# Reshaping a nanobody against a GIY-YIG nuclease

The starting design is a 118-residue nanobody set against a GIY-YIG nuclease family protein from Chitinibacteraceae. Nothing here was measured: structures and outcomes alike are computed.

Target sequence: MQPWFVYILQCRDGSLYTGVAVDVAKRFAAHQAGKGAKYTRAHPPESIALTLPCINRSVAQKIEYAIKQLSVQQKRCWIAGDLTQLAGRFAQNEKGIWLEPSPCLVFEDIPIVVVSDQL

Starting design: EVQLQESGGGLVQAGGSLRLSCAASGSISKYNSLGWYRQAPGKQREVVAVIDINGFTAYVDSVKGRFTISRDNAKNTVYLQMNSLKPEDTAVYYCNVYRAGGGGLDEWGKGTLVTVSS

Computed backbone of the complex, before any changes:
């Protein structure tokens, strides 16, 4: 069906706002008109910095939550195209749409930390 | 840093077409958000169209079905094909790419004027 999008707005003061929508252009217009959120009323948006197509609202909300946990520097890395952390948690289909998280993508750099130093 | 140069604006009669181009001085292939914005006299700058790295697009309602955004990563260029132009489309059109680095500031072109008469 229609994808949902996670989006990041660049605000005029340099701050970043993260949200989800089916229609990012319409949502941006709502933020500009002061009808989007309290944050963007105080921090007017200037441009759309990132959009990520998602298979449904649930995936978009999970990715939105993940973005909101990032530092500003990490968010800017994602905006610049470094989606390595996202690709470690979520799969994409052939059209680039982000899918449900894969529970088996527990790999990489984080060992199981039950090892005791007391031995 | 990426520098942007718009071209293709001009005077056109209502119902006509124009194709705007935005040439970037460097690679745009990794940038997730490219877009066109416009500012008519006495109005704030509004989004016209955006395209992501996967080719998904969004358009403001007033241009849906008439305008098409596209990107050519090999030429580092973003296009806006504008068909069935209306006097309400008269504005300065700006391209925008969002890049990280330095301060995470987006980059704007200098704008190209589109005037739709009658």
């Amino acid at each position: 069906m229609q994808p949902w999008f996670v989006y990041i707005l660049q605000c005029r003061d340099g701050s970043l706002y993260t949200g989800v929508a089916v229609d990012v252009a319409k949502r941006f217009a709502a933020h500009q008109a002061g009808k989007g959120a309290k944050y963007t009323r105080a921090h007017p948006p200037e441009s759309i910095a990132l959009t990520l197509p998602c298979i449904n609202r649930s995936v978009a909300q999970k990715i939105e939550y993940a973005i909101k946990q990032l530092s500003v520097q990490q968010k800017r890395c994602w905006i610049a195209g470094d989606l390595t952390q996202l690709a470690g948690r979520f799969a994409q289909n052939e059209k680039g749409i982000w899918l449900e998280p894969s529970p088996c993508l527990v790999f990489e750099d984080i060992p199981i930390v039950v090892v005791s130093d007391q031995l | 840093e990426v520098q942007l140069q718009e071209s293709g604006g001009g005077l056109v009669q209502a119902g006509g077409s124009l194709r705007l181009s935005c040439a970037a001085s460097g690679s745009i292939s990794k940038y997730n958000s490219l877009g066109w914005y416009r500012q008519a006299p006495g109005k704030q700058r509004e989004v016209v169209a955006v395209i992501d790295i996967n080719g998904f697009t969004a358009y403001v309602d007033s241009v849906k079905g008439r305008f098409t955004i596209s990107r050519d990563n090999a030429k580092n260029t973003v296009y806006l094909q504008m068909n069935s132009l209306k006097p309400e489309d008269t504005a300065v059109y700006y391209c925008n790419v969002y890049r990280a680095g330095g301060g995470g500031l987006d980059e704007w072109g200098k704008g190209t004027l589109v005037t739709v008469s009658s």

Numbering is sequential along each chain, with no antibody scheme. The binder's framework lies against target A25, F28 and Q32, and its CDR1 loop meets the target strand around I48. In CDR2, binder F56 rests on target F5, P53, K95 and I97, while CDR3 reaches target Q10, R76, I79 and A80.

Each step makes replacements in the best design so far, and only improvements are carried forward.

## Step 1: F56I/Y59N

How does F56I/Y59N affect predicted binding strength?

Prediction: It decreases sharply. The binder gives up the F56 ring that covers target F5 and P53, along with Y59, which grazes target D23 and A25. No reliable pose emerges. Lost aromatic packing is a plausible cause, but neither replacement is isolated.

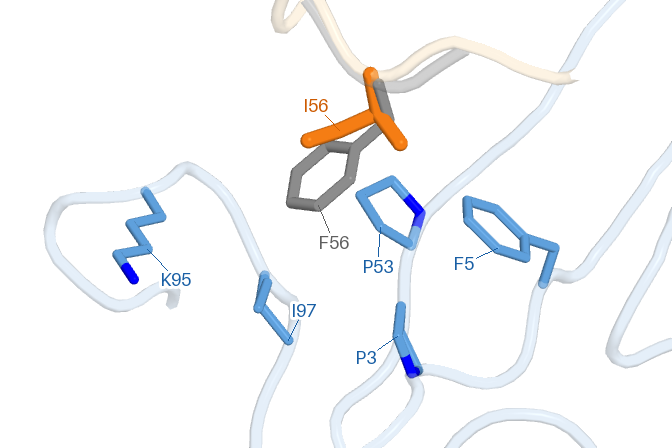
F56I overlaid on the earlier pose, with the old side chain gray, the new one orange, and target F5, P53 and I97 blue. The close-ups each come from a single predicted structure, whose polar contacts are dashed; the discussion ignores those that don't recur across predictions.

## Step 2: F56L/Y98Q

Would F56L/Y98Q be expected to raise or lower binding?

Prediction: Lower it greatly, most likely. Binder Y98 hydrogen-bonds to target Q10 and R76 and lies against target A49 and I79. With both it and F56 replaced, the binder cannot be placed confidently. The smaller side chains may not cover what the rings do.

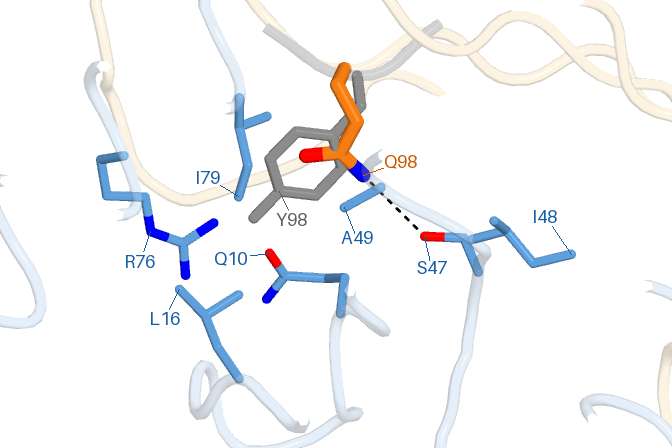
Y98Q beside target Q10, A49, R76 and I79.

## Step 3: A100Y/G104S

Would A100Y/G104S help or hurt the modelled interaction?

Prediction: Neither, really. Binder A100 touches target R76 and A80, whereas tyrosine keeps only R76. S104 loses glycine's faint contacts with target Q10 and R76. Binder W108 gains packing against target E46, while binder D106 loses its hydrogen bond to target S47, perhaps an even trade.

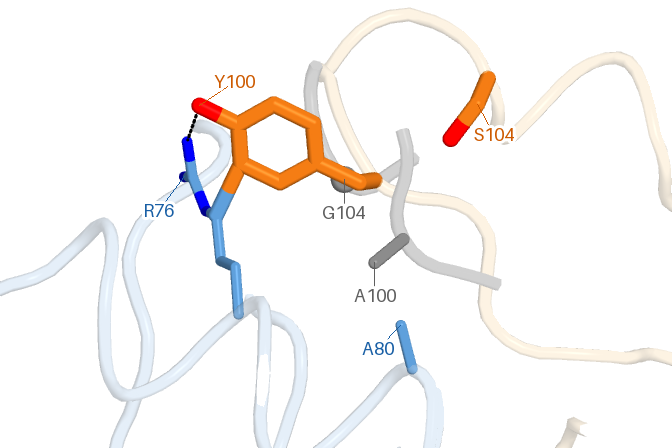
A100Y/G104S with target R76 and A80.

## Step 4: F56D/A58W

Is F56D/A58W predicted to bind more strongly than the best design so far?

Prediction: No, much more weakly. Aspartate puts a charge where F56 meets a largely nonpolar patch, and tryptophan adds bulk where A58 brushes target A25. Either could explain why no dependable pose is found.

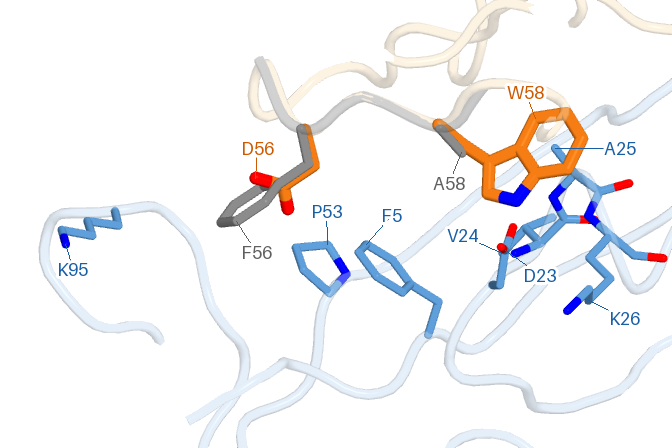
F56D/A58W overlaid on the earlier pose, near target F5, A25 and P53.

## Step 5: A58S/G101A

What does A58S/G101A do to predicted binding strength?

Prediction: It increases, and both replacements are kept. Where alanine only brushes target A25, S58 hydrogen-bonds to target D23 and the backbone of V24 and A25. A101 adds a light touch on target A80, and binder D61 now packs against target K26. A small hydroxyl finding polar partners is the likelier explanation, though the pair is not separated.

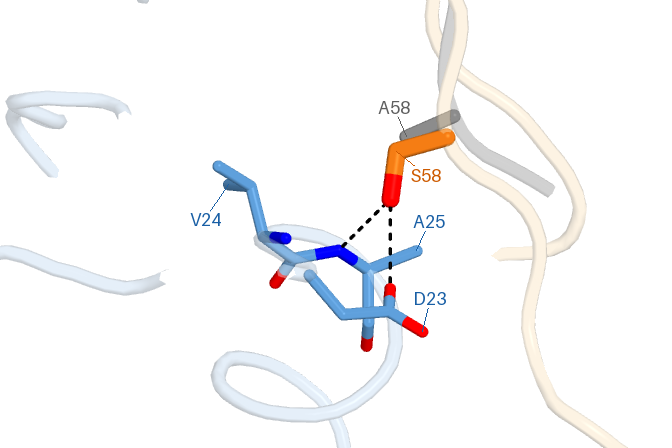
A58S with target D23, V24 and A25.

## Step 6: S58H/A100P

Should S58H/A100P raise or lower predicted binding?

Prediction: Lower it substantially, most likely. Histidine replaces the compact serine bonded to target D23, while proline constrains the loop where A100 meets target R76, I79 and A80. The pose becomes uncertain, possibly through crowding or loop strain.

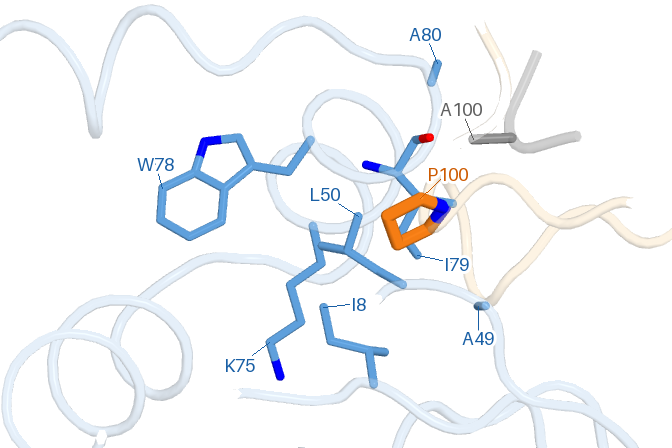
A100P overlaid on the earlier pose, near target I79 and A80.

## Step 7: K30L

Would K30L help or hurt the modelled interaction?

Prediction: Neither, really. Lysine and leucine both lack steady target contact here, which probably explains the indifference. Binder N32 gains a hydrogen bond to the backbone of target I79 without evident benefit, and K30 stays.

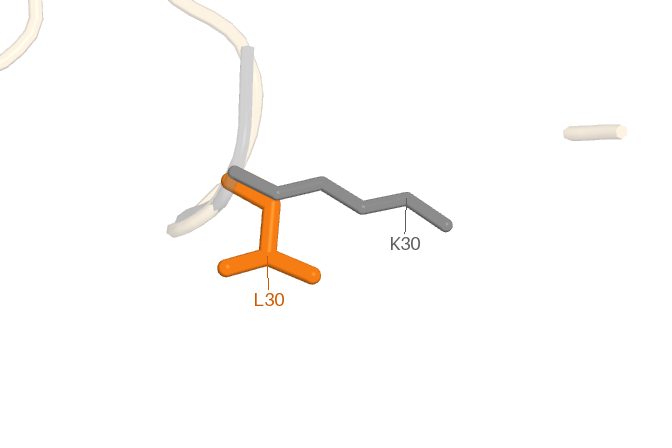
K30L, with no target residue close enough to draw.

## Step 8: N54R

Is N54R expected to make a stronger binder?

Prediction: No, a weaker one. N54 skims target P53, K95 and G96, and arginine settles against G96. Elsewhere, the backbone of binder G103 loses its hydrogen bond to target R76. That loss may contribute, as may positive charge near target K95.

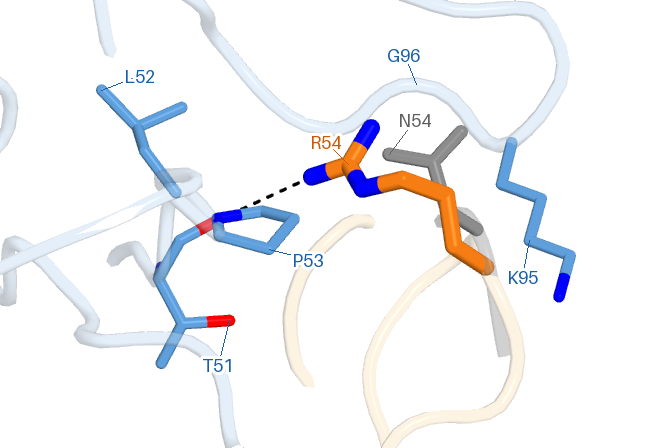
N54R with target P53, K95 and G96.

## Step 9: N54Q

How does N54Q affect predicted binding strength?

Prediction: It falls steeply. Glutamine keeps the amide that asparagine holds near target K95 and G96, adding just one methylene, yet no reliable pose remains. A short side chain may fit best, but the contacts do not explain why glutamine fares worse than arginine.

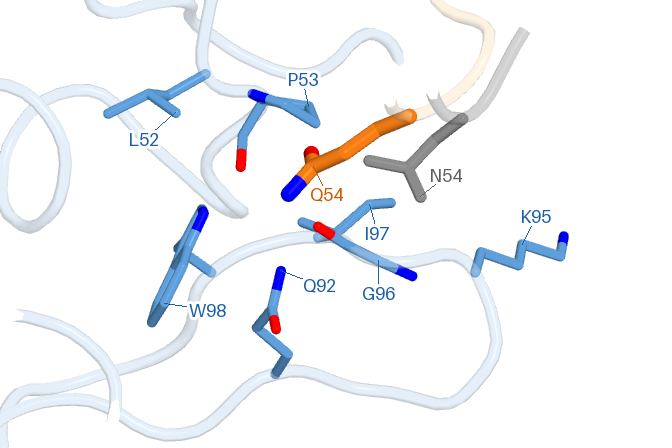
N54Q overlaid on the earlier pose, near target P53, K95 and G96.

## Step 10: S58P

Would S58P be expected to raise or lower binding?

Prediction: Lower it greatly, most likely. Proline has no hydroxyl to offer target D23 or the neighbouring backbone, and it may distort the binder's own chain. This replacement alone leaves the binder without a convincing placement.

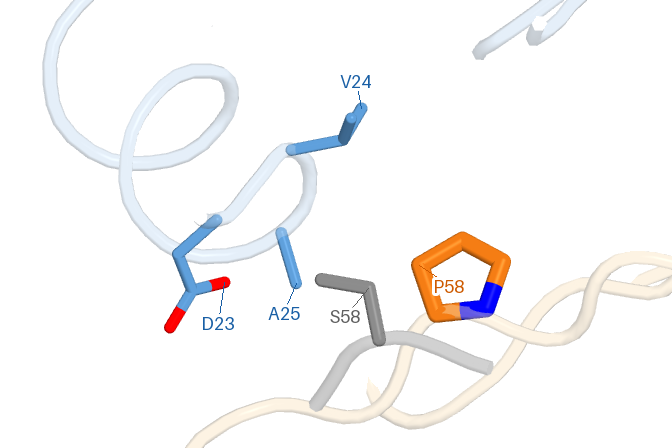
S58P with target D23, V24 and A25.

## Step 11: V50A/F56R

Would V50A/F56R help or hurt the modelled interaction?

Prediction: Hurt, badly. Alanine shortens the side chain resting on target I48, and arginine brings charge to where F56 covers target P3, F5, P53 and I97. The complex is no longer confidently modelled, plausibly because nonpolar packing suffers at one or both sites.

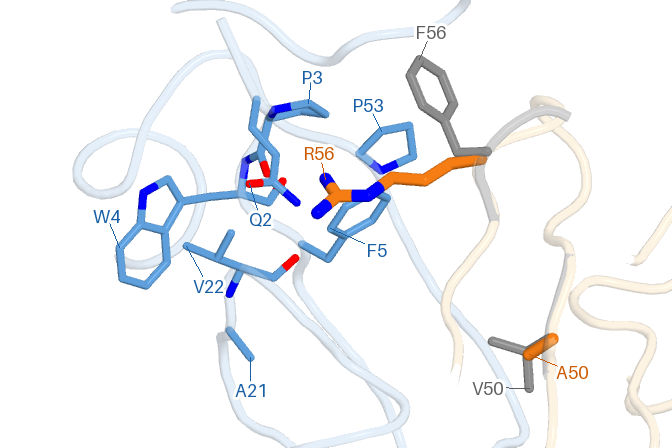
V50A/F56R overlaid on the earlier pose, near target P3, F5 and P53.

## Step 12: S58E/G103P

Is S58E/G103P predicted to bind more strongly than the best design so far?

Prediction: No, far more weakly. Glutamate swaps serine's hydroxyl for a negative charge beside target D23. Proline may reshape the loop where the G103 backbone bonds to target R76. Without a trustworthy pose, both explanations remain inferences.

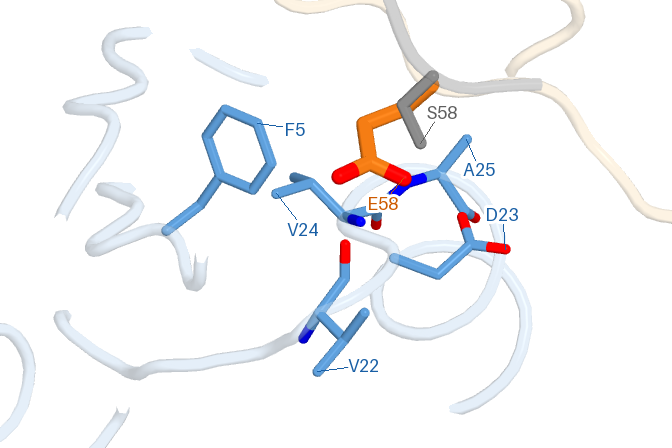
S58E overlaid on the earlier pose, near target D23, V24 and A25.

## Step 13: K30Q/A100D

What does K30Q/A100D do to predicted binding strength?

Prediction: It decreases sharply. No dependable pose is found. K30 has no steady target contact and tolerates leucine, so suspicion falls on A100D, which puts a charge beside nonpolar target I79 and A80. The pair cannot settle this.

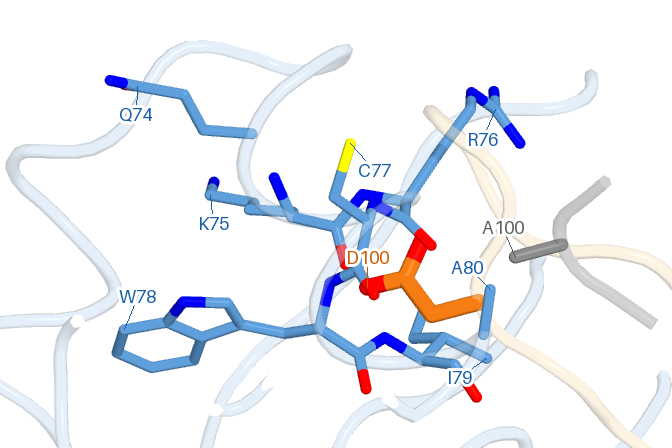
A100D overlaid on the earlier pose, near target R76, I79 and A80.

## Step 14: S58Y

Should S58Y raise or lower predicted binding?

Prediction: Lower it a great deal, most likely. Tyrosine retains a hydroxyl but holds it beyond a large ring, probably too far out to reproduce serine's bonds to target D23, V24 and A25. The binder's placement becomes uncertain.

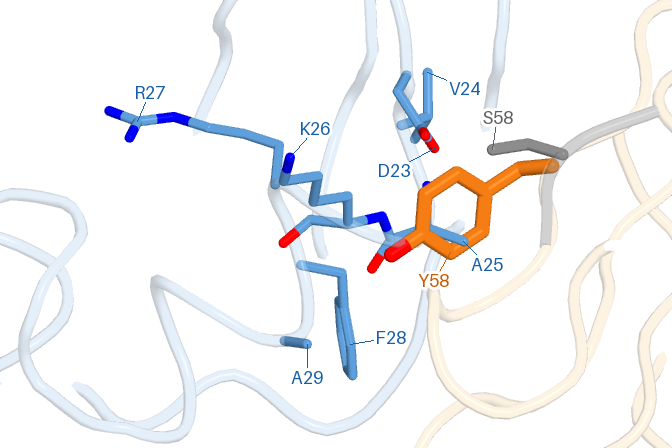
S58Y overlaid on the earlier pose, near target D23, V24 and A25.

## Step 15: A101L/G103R

Would A101L/G103R help or hurt the modelled interaction?

Prediction: Help, and both replacements are kept. Position 101 trades a light touch on target A80 for light touches on Q10 and R76. R103 lacks steady contact, giving up glycine's backbone bond to target R76. Binder N54 gains packing against target G96, but binder A100 loosens from target A80 and binder D106 loses its bond to target S47. These contacts do not explain the gain.

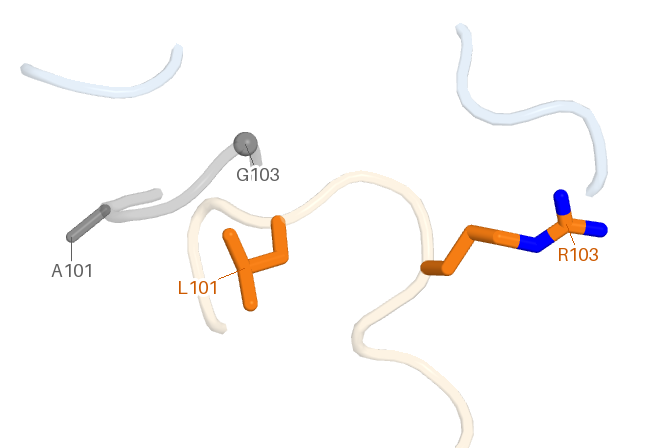
A101L/G103R, with the old binder overlaid on the new pose and no target residue close enough to draw.

## Step 16: S33T

Is S33T expected to make a stronger binder?

Prediction: Yes, stronger, and it is kept. S33 hydrogen-bonds to the backbone of target I48 and touches A49 and L50. Threonine stays against target L50 and bonds instead to both the backbone and side chain of target T51. Its extra methyl may orient the hydroxyl along this strand, apparently outweighing the lost packing of binder Y37 against target F28.

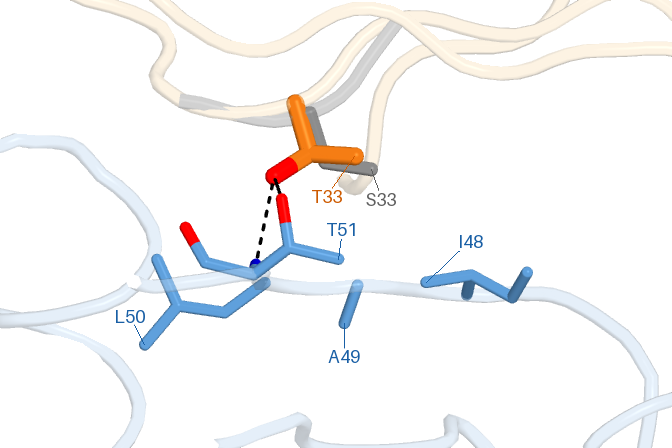
S33T with target I48, A49, L50 and T51.

## Step 17: D52F

How does D52F affect predicted binding strength?

Prediction: It decreases. Aspartate only grazes target F5, T51 and P53, whereas phenylalanine presses against F5, V24 and T51. Other contacts form too, but binder T33, V50 and N54 lose packing against target L50, I48 and K95, respectively. The ring seems to gain its place at its neighbours' expense.

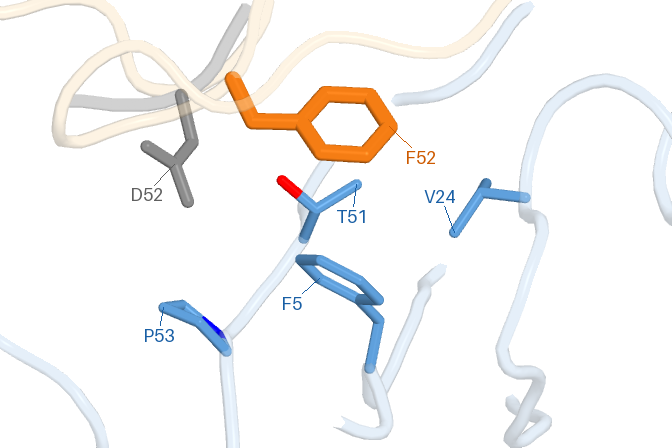
D52F with target F5, V24, T51 and P53.

## Step 18: D52F/A100S

Would D52F/A100S be expected to raise or lower binding?

Prediction: Lower it greatly, most likely. F52 repeats its contacts, and S100 sits against target A80, which alanine only brushes. Binder T33 additionally loses its bond to the backbone of target T51. The drop exceeds that of D52F alone, suggesting that serine carries a cost in this background.

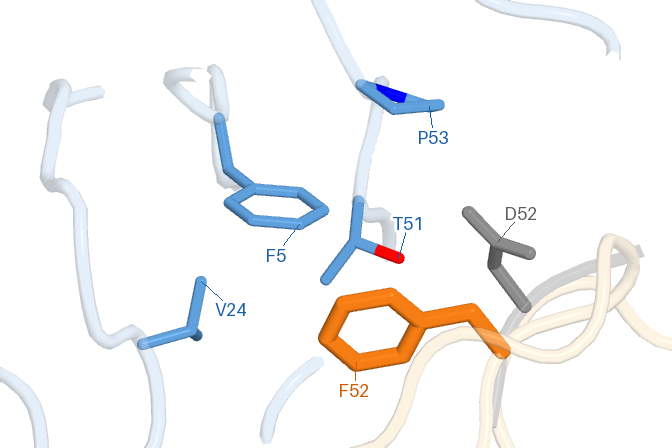
D52F in the paired variant, with target F5, V24, T51 and P53.

## Step 19: N54W

Would N54W help or hurt the modelled interaction?

Prediction: Hurt. N54 now lies against target K95 and G96. Tryptophan keeps G96 and reaches target P53 and Q92, but leaves K95. As with arginine and glutamine, a larger side chain seems less suited to this target loop.

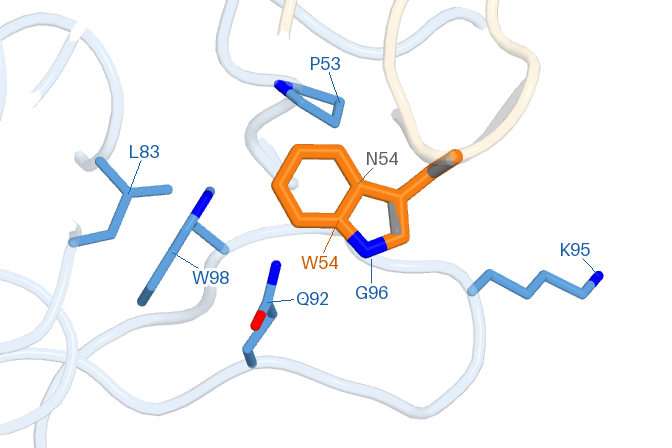
N54W with target P53, Q92, K95 and G96.

## The design carrying S33T/A58S/G101L/G103R

The best design overall comes from step 16, with position 101 having passed through alanine to leucine. It is predicted to bind far better than the start, and its interface is modelled with confidence.

Final design: EVQLQESGGGLVQAGGSLRLSCAASGSISKYNTLGWYRQAPGKQREVVAVIDINGFTSYVDSVKGRFTISRDNAKNTVYLQMNSLKPEDTAVYYCNVYRALGRGLDEWGKGTLVTVSS

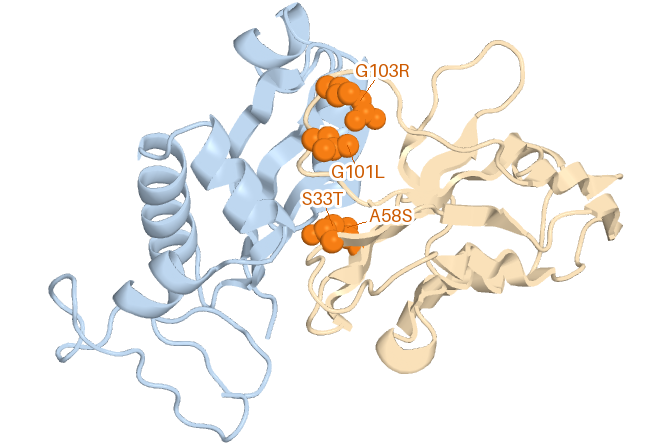
The whole final complex, with the target pale blue, the binder pale orange and side chains that differ from the start as orange spheres.

## What this target wants from a binder

The predictions favor small hydroxyl side chains at two binder positions: threonine at 33, bonding to target T51, and serine at 58, bonding to target D23 and the backbone of A25. They also favor keeping the aromatic F56 on the target patch around F5 and P53, and Y98 against target Q10, A49 and I79, although both rings are only replaced alongside other changes.

The binder's framework supplies further contacts, untested by replacement. Y37 meets target S47 and I48, V47 meets target A25 and F28, K64 forms a salt bridge with target D23, and W108 rests on target E46 and S47.

In the binder's loops, the predictions favor short polar residues at 52 and 54, and L101 with R103 as a pair despite their scant contact. They argue against bulk or proline at 58, larger residues at 54 and phenylalanine at 52. More tentatively, they discourage charge at 56 and proline, aspartate or serine at 100.